The starting design was a 120-residue nanobody with no well-defined position on its target, a response regulatory domain-containing protein from an Anaerolineales bacterium. Every structure and binding effect described here was a computational prediction, based on how a model judged the interface, and none was measured.

Target sequence: MKTPQALIVEDVSDLSIIFSKAVTAAGYEATCLADGQIAQTYLANHIPDLLVLDIHLPGLRGDMLLKQVQEDTRFSKTKIIIVTADTRRGDELREDADLVLQKPVSYLQLRDLSSRLTAVMDHLHTKPFHSECN

Starting nanobody: QVQLVETGGGLVQAGGSLRLSCAASGNDFAIISMGWFRQAPGKQRELVAAINILDITNYADSVKGRFTISRDNTKGSVYLQMNSLKPEDTAVYYCAATAIDSGGGRRKYWGRGTQVTVSS

Backbone model:
Amino acid sequence: MKTPQALIVEDVSDLSIIFSKAVTAAGYEATCLADGQIAQTYLANHIPDLLVLDIHLPGLRGDMLLKQVQEDTRFSKTKIIIVTADTRRGDELREDADLVLQKPVSYLQLRDLSSRLTAVMDHLHTKPFHSECN
Amino acid sequence: QVQLVETGGGLVQAGGSLRLSCAASGNDFAIISMGWFRQAPGKQRELVAAINILDITNYADSVKGRFTISRDNTKGSVYLQMNSLKPEDTAVYYCAATAIDSGGGRRKYWGRGTQVTVSS
């Protein structure tokens, strides 16, 4: 039985710890990276089940990393949560992620939303083809 | 493959209203999220409104309070009610959707667009 893998990309260490604990409580094994360039290198060799990405990172910008993940079919099943303090940037990225969370993001918020996202998306993967309902 | 077909565009006077509809059709896919984008001549395409897999809605600041997105998950349809229209809302409006195929892969689909023209 394989534990689903989460990658957290967040340069503020206190936030990274909160996010790690939240996704672990949601059932993931967490890897935390604090630099966008390091995250890019990691993603060249690993395909996480969940990506929690802060847009504002040192090194490679988080929106550039997101674009690379979106354009790469290896990550088509990767769930993507964006975390940002920038409301306008978050609005611009809404269709590039499954969830966009406005900072501050609490432990409970991230735990509950990542669990709900996993449950809904895993359920959709096992559903038979739906048809028009009466 | 999923096809998205927009309807409801047209010419309307400033202050008026239009309702856009987008219907998804296809086999072996489940629609998980839908949204509306627009592109005016010489400008980049921008998000107008979106509704995600958790039914959370988001709106561009320029349309908040005037536009309302909704969807019917059983029909794979999304709607955009546009009230208090301004000439600045003139654009081609595109329906977008993310769908999961039978193998669990996620893909994005775009409609061909519908013209909305708001005259003063």

Residues are numbered sequentially along each chain, not by an antibody scheme. Each swap was made in the nanobody, on the current lead, and judged against that lead.

The first variant combined I31K in CDR1 with G105I in CDR3 and was predicted to stabilize the complex. The nanobody now took up a defined position, with its Ile105 lying against the target's Glu71 and Thr73, while its Lys31 found no consistent partner. Isoleucine offers a nonpolar surface that glycine lacks and also restricts the loop backbone, so either effect may have helped, but the two swaps were never tested apart. Both were carried forward.

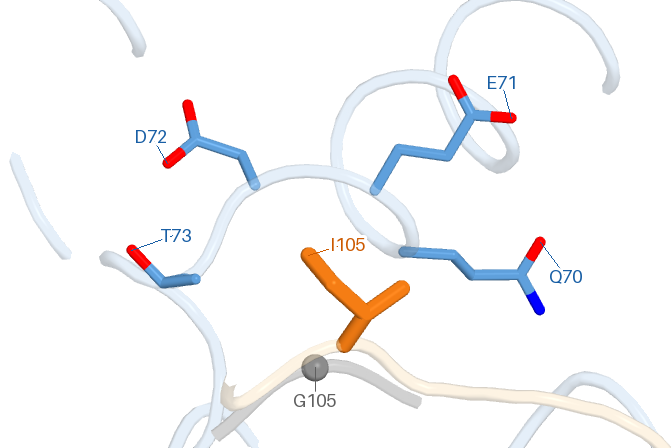
G105I near target Gln70, Glu71, Asp72 and Thr73, with the earlier nanobody laid onto the new pose; in the close-ups, old side chains are gray, new ones orange and target residues blue. Dashes in these pictures mark polar contacts in a single prediction; only those that persist from model to model count as bonds in the text.

R106Y, in CDR3, was predicted to destabilize the complex severely. In the current lead, Arg106 rested against the target's Gln70 and Ile80, hydrogen-bonded to the backbone of Thr78 and formed a salt bridge with Asp98. With tyrosine, the nanobody could no longer be placed reliably. An aromatic ring can pack, but it probably could not replace a flexible, positively charged side chain serving both a carboxylate and the backbone. Arg106 stayed.

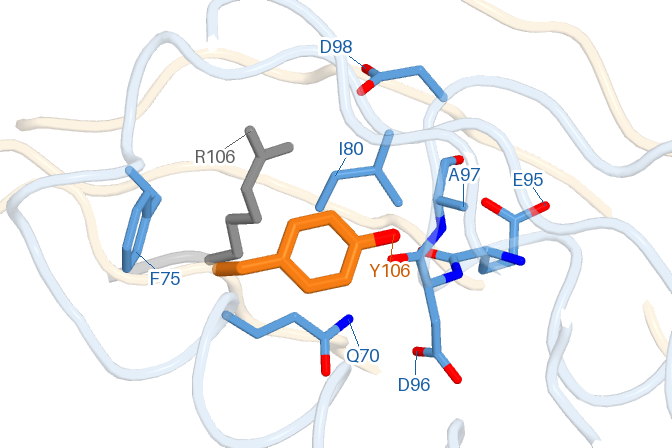
R106Y overlaid on the earlier design's pose, with target Gln70, Ile80 and Asp98 among the residues drawn.

Pairing S33K in CDR1 with I53L in CDR2 was predicted to be deleterious. The nanobody's Ser33 had hydrogen-bonded to target Glu95, and its Ile53 had leaned on target Val120; the variant had no dependable binding mode. Lysine might seem a natural partner for glutamate, but it needs far more room than serine, and leucine branches differently from isoleucine. Either could have been responsible, and neither was kept.

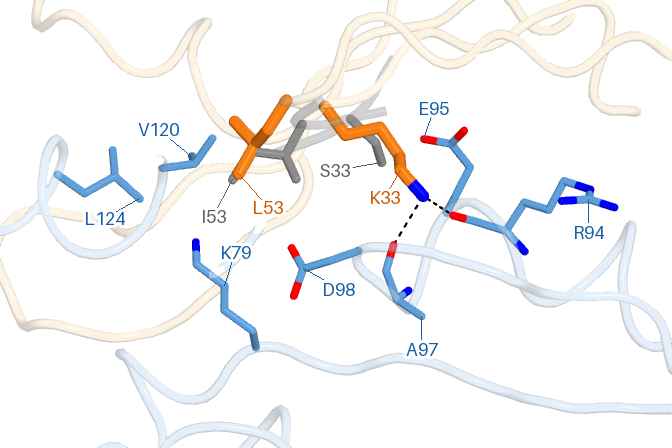
S33K and I53L, shown with target residues including Lys79, Glu95 and Val120.

With R106N, the complex was predicted to be strongly destabilized. The defined pose, in which the arginine reached target Gln70, Thr78, Ile80 and Asp98, dissolved again. Asparagine can donate hydrogen bonds, but it is short and uncharged. Taken with the tyrosine result, this suggested that polarity alone was insufficient and that the site favored arginine's combination of reach and charge. The swap was dropped.

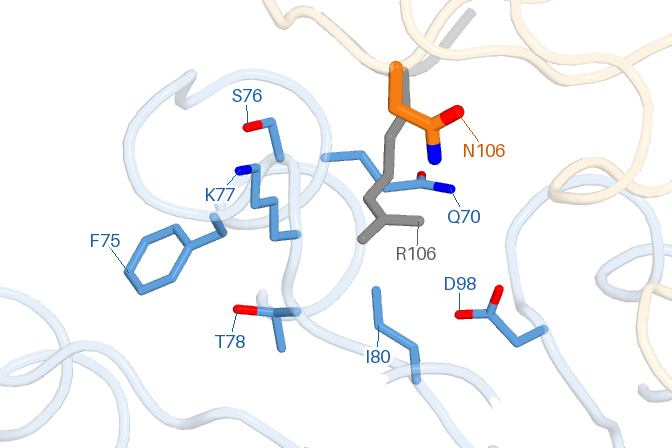
R106N beside target Gln70, Thr78, Ile80, Asp98 and their neighbors.

The CDR2 swap L54G was predicted to be highly deleterious. Leu54 had nestled among the target's Leu99, Arg116 and Leu117, with its backbone hydrogen-bonded to Arg116, and the glycine variant could not be positioned with any certainty. Removing the side chain presumably uncovered a largely hydrophobic patch and loosened the loop that presented the hydrogen bond. The current lead kept its leucine.

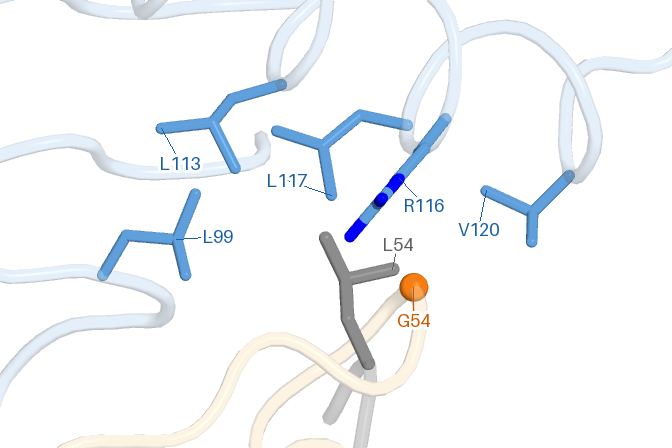
L54G and the target surface formed by Leu99, Leu113, Arg116, Leu117 and Val120.

Back in CDR1, I32S was predicted to be beneficial. Ile32 had pressed against target Asp98, whereas the serine made no lasting contact, and the neighboring interactions rearranged. The nanobody's Ser33 gave up its hydrogen bond to target Glu95 for bonds to the backbone of Ala97 and Asp98, and its Ile53 moved from target Val120 to Lys79. Taking a bulky nonpolar group away from a carboxylate may have let the loops settle more comfortably. This variant became the current lead.

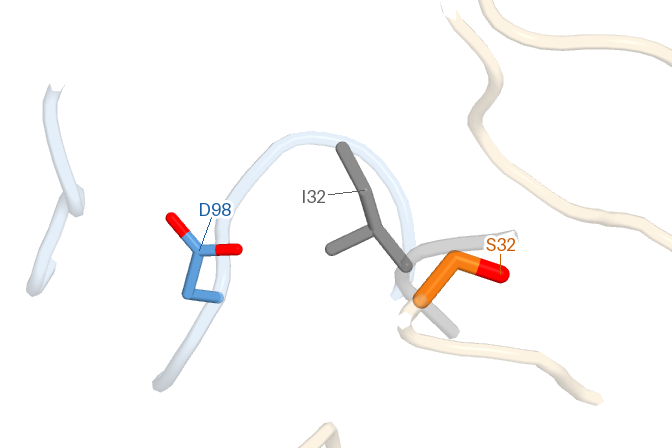
I32S next to target Asp98.

N58Y, in CDR2, was predicted to be neutral. Asn58 had touched target Arg94; the tyrosine kept that contact and also reached Asp91, lying against it and hydrogen-bonding to it. The added interactions brought no clear gain, perhaps because bonding to an exposed aspartate largely replaces bonds to water. The swap was not adopted.

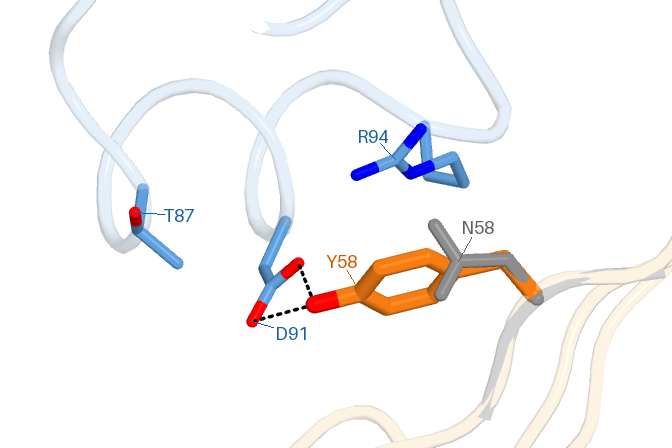
N58Y with target Thr87, Asp91 and Arg94.

The predicted stability of the complex was essentially unchanged by G103S in CDR3. Glycine and serine alike only grazed target Thr73, although the nanobody's Ile105 lost its contact with that threonine. Position 103 appeared too peripheral for a small side chain to matter, and the glycine remained.

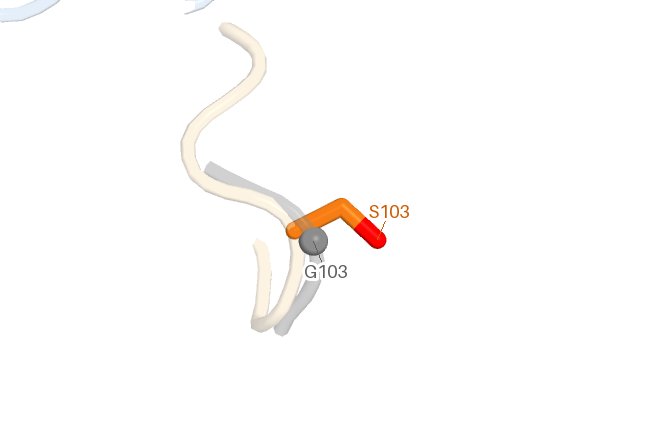
G103S, with no target residue near enough to be drawn.

L54I was predicted to destabilize the complex. Isoleucine preserved the backbone hydrogen bond to target Arg116 and the packing with Leu99 and Arg116, but exchanged Leu117 for Val120. Elsewhere, the nanobody's Lys31 gained a salt bridge with target Asp122 and its Ile56 met Arg116, yet these did not compensate. Since glycine had fared worse still, the patch seemed to need both hydrophobic bulk and the right shape, with leucine's more distant branch point perhaps giving access to Leu117. Leu54 was retained.

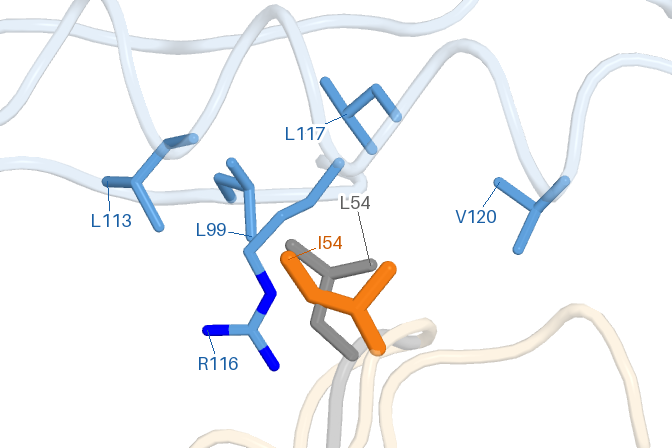
L54I among target Leu99, Leu113, Arg116, Leu117 and Val120.

Together, M34K in CDR1 and N52V in CDR2 were predicted to be strongly deleterious. Residue 34 skimmed target Glu95 both before and after, while Val52 only brushed Asp98 and Leu99, where Asn52 had sat firmly against Leu99. The nanobody's Ile53 took over from Leu54 on target Leu99, and its Ser33 lost the hydrogen bonds to the Ala97 and Asp98 backbone. Residue 34 usually points into a nanobody's core, where a charge would be costly, but the effects of the two swaps could not be separated. Both were discarded.

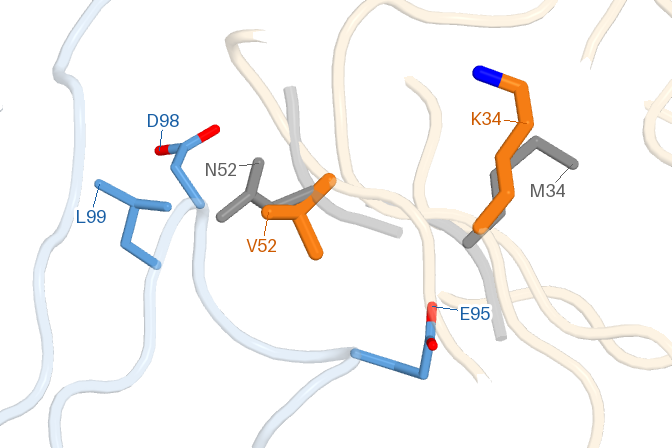
M34K and N52V near target Glu95, Asp98 and Leu99.

On its own, N52M was predicted to destabilize the complex. Methionine kept the contact with target Leu99 and extended to Arg94. The nanobody's Ile53 and Ile56 also gathered on Leu99, while Leu54 lost touch with it, and Ser33 returned from the target's Ala97 and Asp98 backbone to Glu95. Much of this echoed the valine-containing variant, suggesting that the small, polar Asn52 helped hold CDR1 and CDR2 in register. The asparagine stayed.

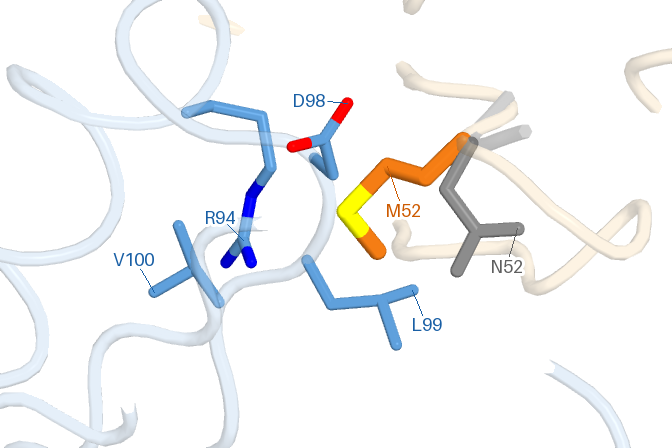
N52M with target Arg94, Asp98, Leu99 and Val100.

T98G, near the base of CDR3, was predicted to stabilize the complex substantially. The nanobody's Thr98 had hydrogen-bonded to the backbone of target Glu95, which the glycine hardly reached, and Arg106 also lost a hydrogen bond to the backbone of target Phe75. In exchange, the nanobody's Ser33 and Ala96 closed against Glu95. The threonine had probably been in the way, and room for the glutamate seems to have been worth more than the lost bonds. The variant took over as the current lead.

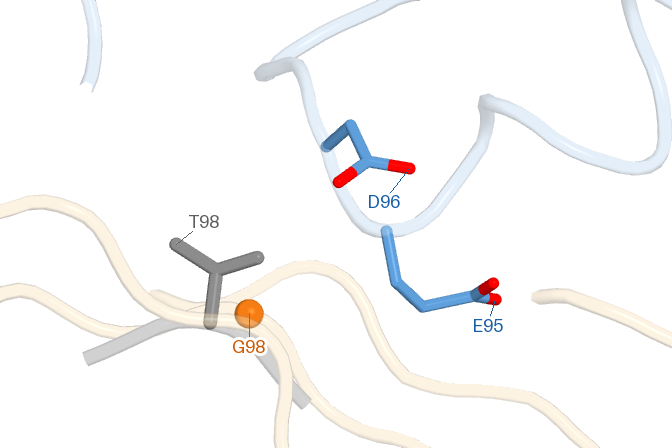
T98G beside target Glu95 and Asp96.

The CDR1 pair A30S and S33P was predicted to be beneficial. Residue 30 had no regular target partner in either form. Pro33 kept the packing against target Glu95 but, having no hydrogen-bond donor, gave up the serine's bonds to the Ala97 and Asp98 backbone. The contacts therefore did not explain the gain. Proline may have stiffened the loop in a useful shape, though a contribution from Ser30 could not be excluded. Both swaps were carried forward.

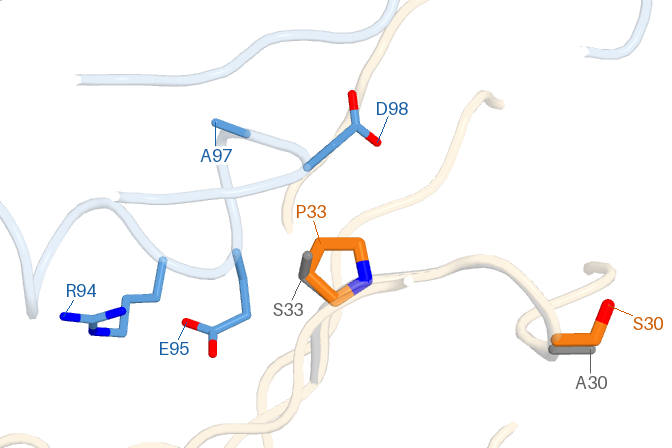
A30S and S33P, drawn with target Arg94, Glu95, Ala97 and Asp98.

Combining P33L with N52P was predicted to destabilize the complex sharply. Pro33 had lain against target Glu95 and Asn52 against target Leu99, and with both replaced the nanobody's placement became uncertain. Leucine may have crowded position 33, as lysine may have earlier, or proline may have distorted CDR2. The pair was set aside without either being singled out.

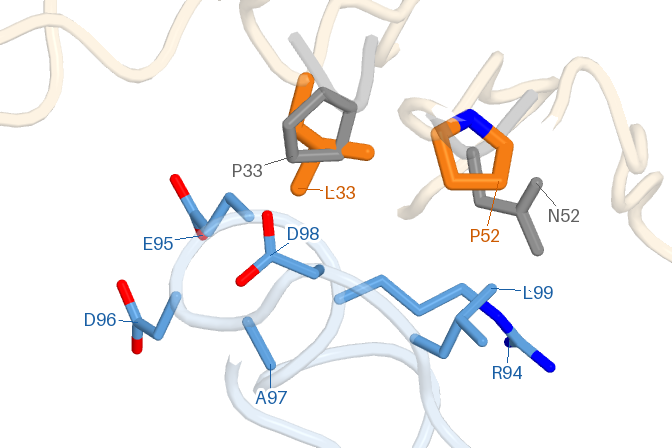
P33L and N52P alongside the target stretch from Arg94 to Leu99.

K108Y, in CDR3, was predicted to be severely deleterious. Lys108 had run along the target's Glu95, hydrogen-bonded to the backbone of Glu92 and formed a salt bridge with Asp96. The tyrosine variant had no reliable docking position, most likely because a bulky neutral ring could not replace a slender cation on this acidic stretch. Lys108 was kept.

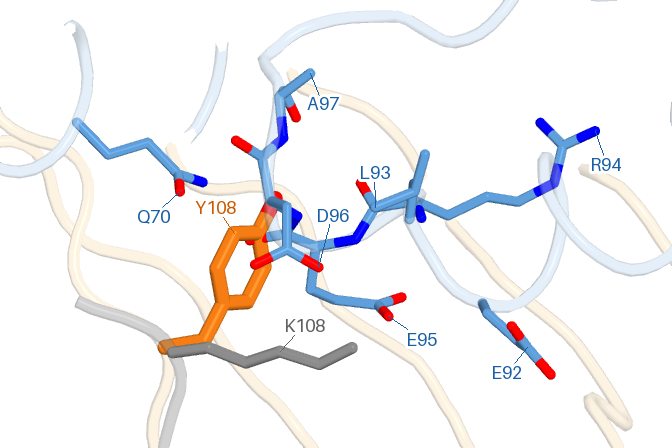
K108Y overlaid on the earlier design's pose, with target Glu92, Glu95 and Asp96 among the residues drawn.

The best design overall carried A30S, I31K, I32S, S33P, T98G and G105I. It was predicted to form a far more stable complex than the starting nanobody, with a confidently modelled interface.

Final nanobody: QVQLVETGGGLVQAGGSLRLSCAASGNDFSKSPMGWFRQAPGKQRELVAAINILDITNYADSVKGRFTISRDNTKGSVYLQMNSLKPEDTAVYYCAAGAIDSGGIRRKYWGRGTQVTVSS

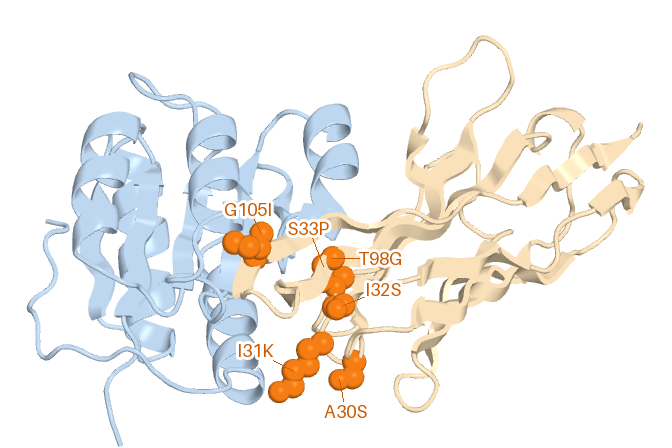
The whole final complex, with the target pale blue, the nanobody pale orange and side chains that differ from the start as orange spheres.

For this target, the predictions favored long, positively charged nanobody side chains facing its aspartates: Arg106 for Asp98 and Lys108 for Asp96, each also bonding to target backbone. They favored leucine at 54 for the target's Leu99, Arg116 and Leu117 patch, supported by Asn52 and Ile53. Target Glu95 appeared to need a snug but uncrowded seat, lined by the nanobody's Pro33, Gly35, Phe37 and Ala96, with glycine at 98 leaving room. Serine was preferred to isoleucine at 32, and Ile105 covered target Glu71 and Thr73, though its own contribution was never isolated. The nanobody's framework also took part, with Gln44 and Arg45 meeting target Arg88 and Leu47 meeting Asp91, but these positions were not varied.

The predictions argued against neutral replacements at 106 or 108, against shrinking or reshaping Leu54, against nonpolar substitutes for Asn52 and, less certainly, against large side chains at 33 or a charge at 34. The swaps tried at 58 and 103 made little difference. Extra contacts were a poor guide here: the modelled interface seemed to gain more when its charged and hydrophobic anchors stayed in place and the residues around them left enough space.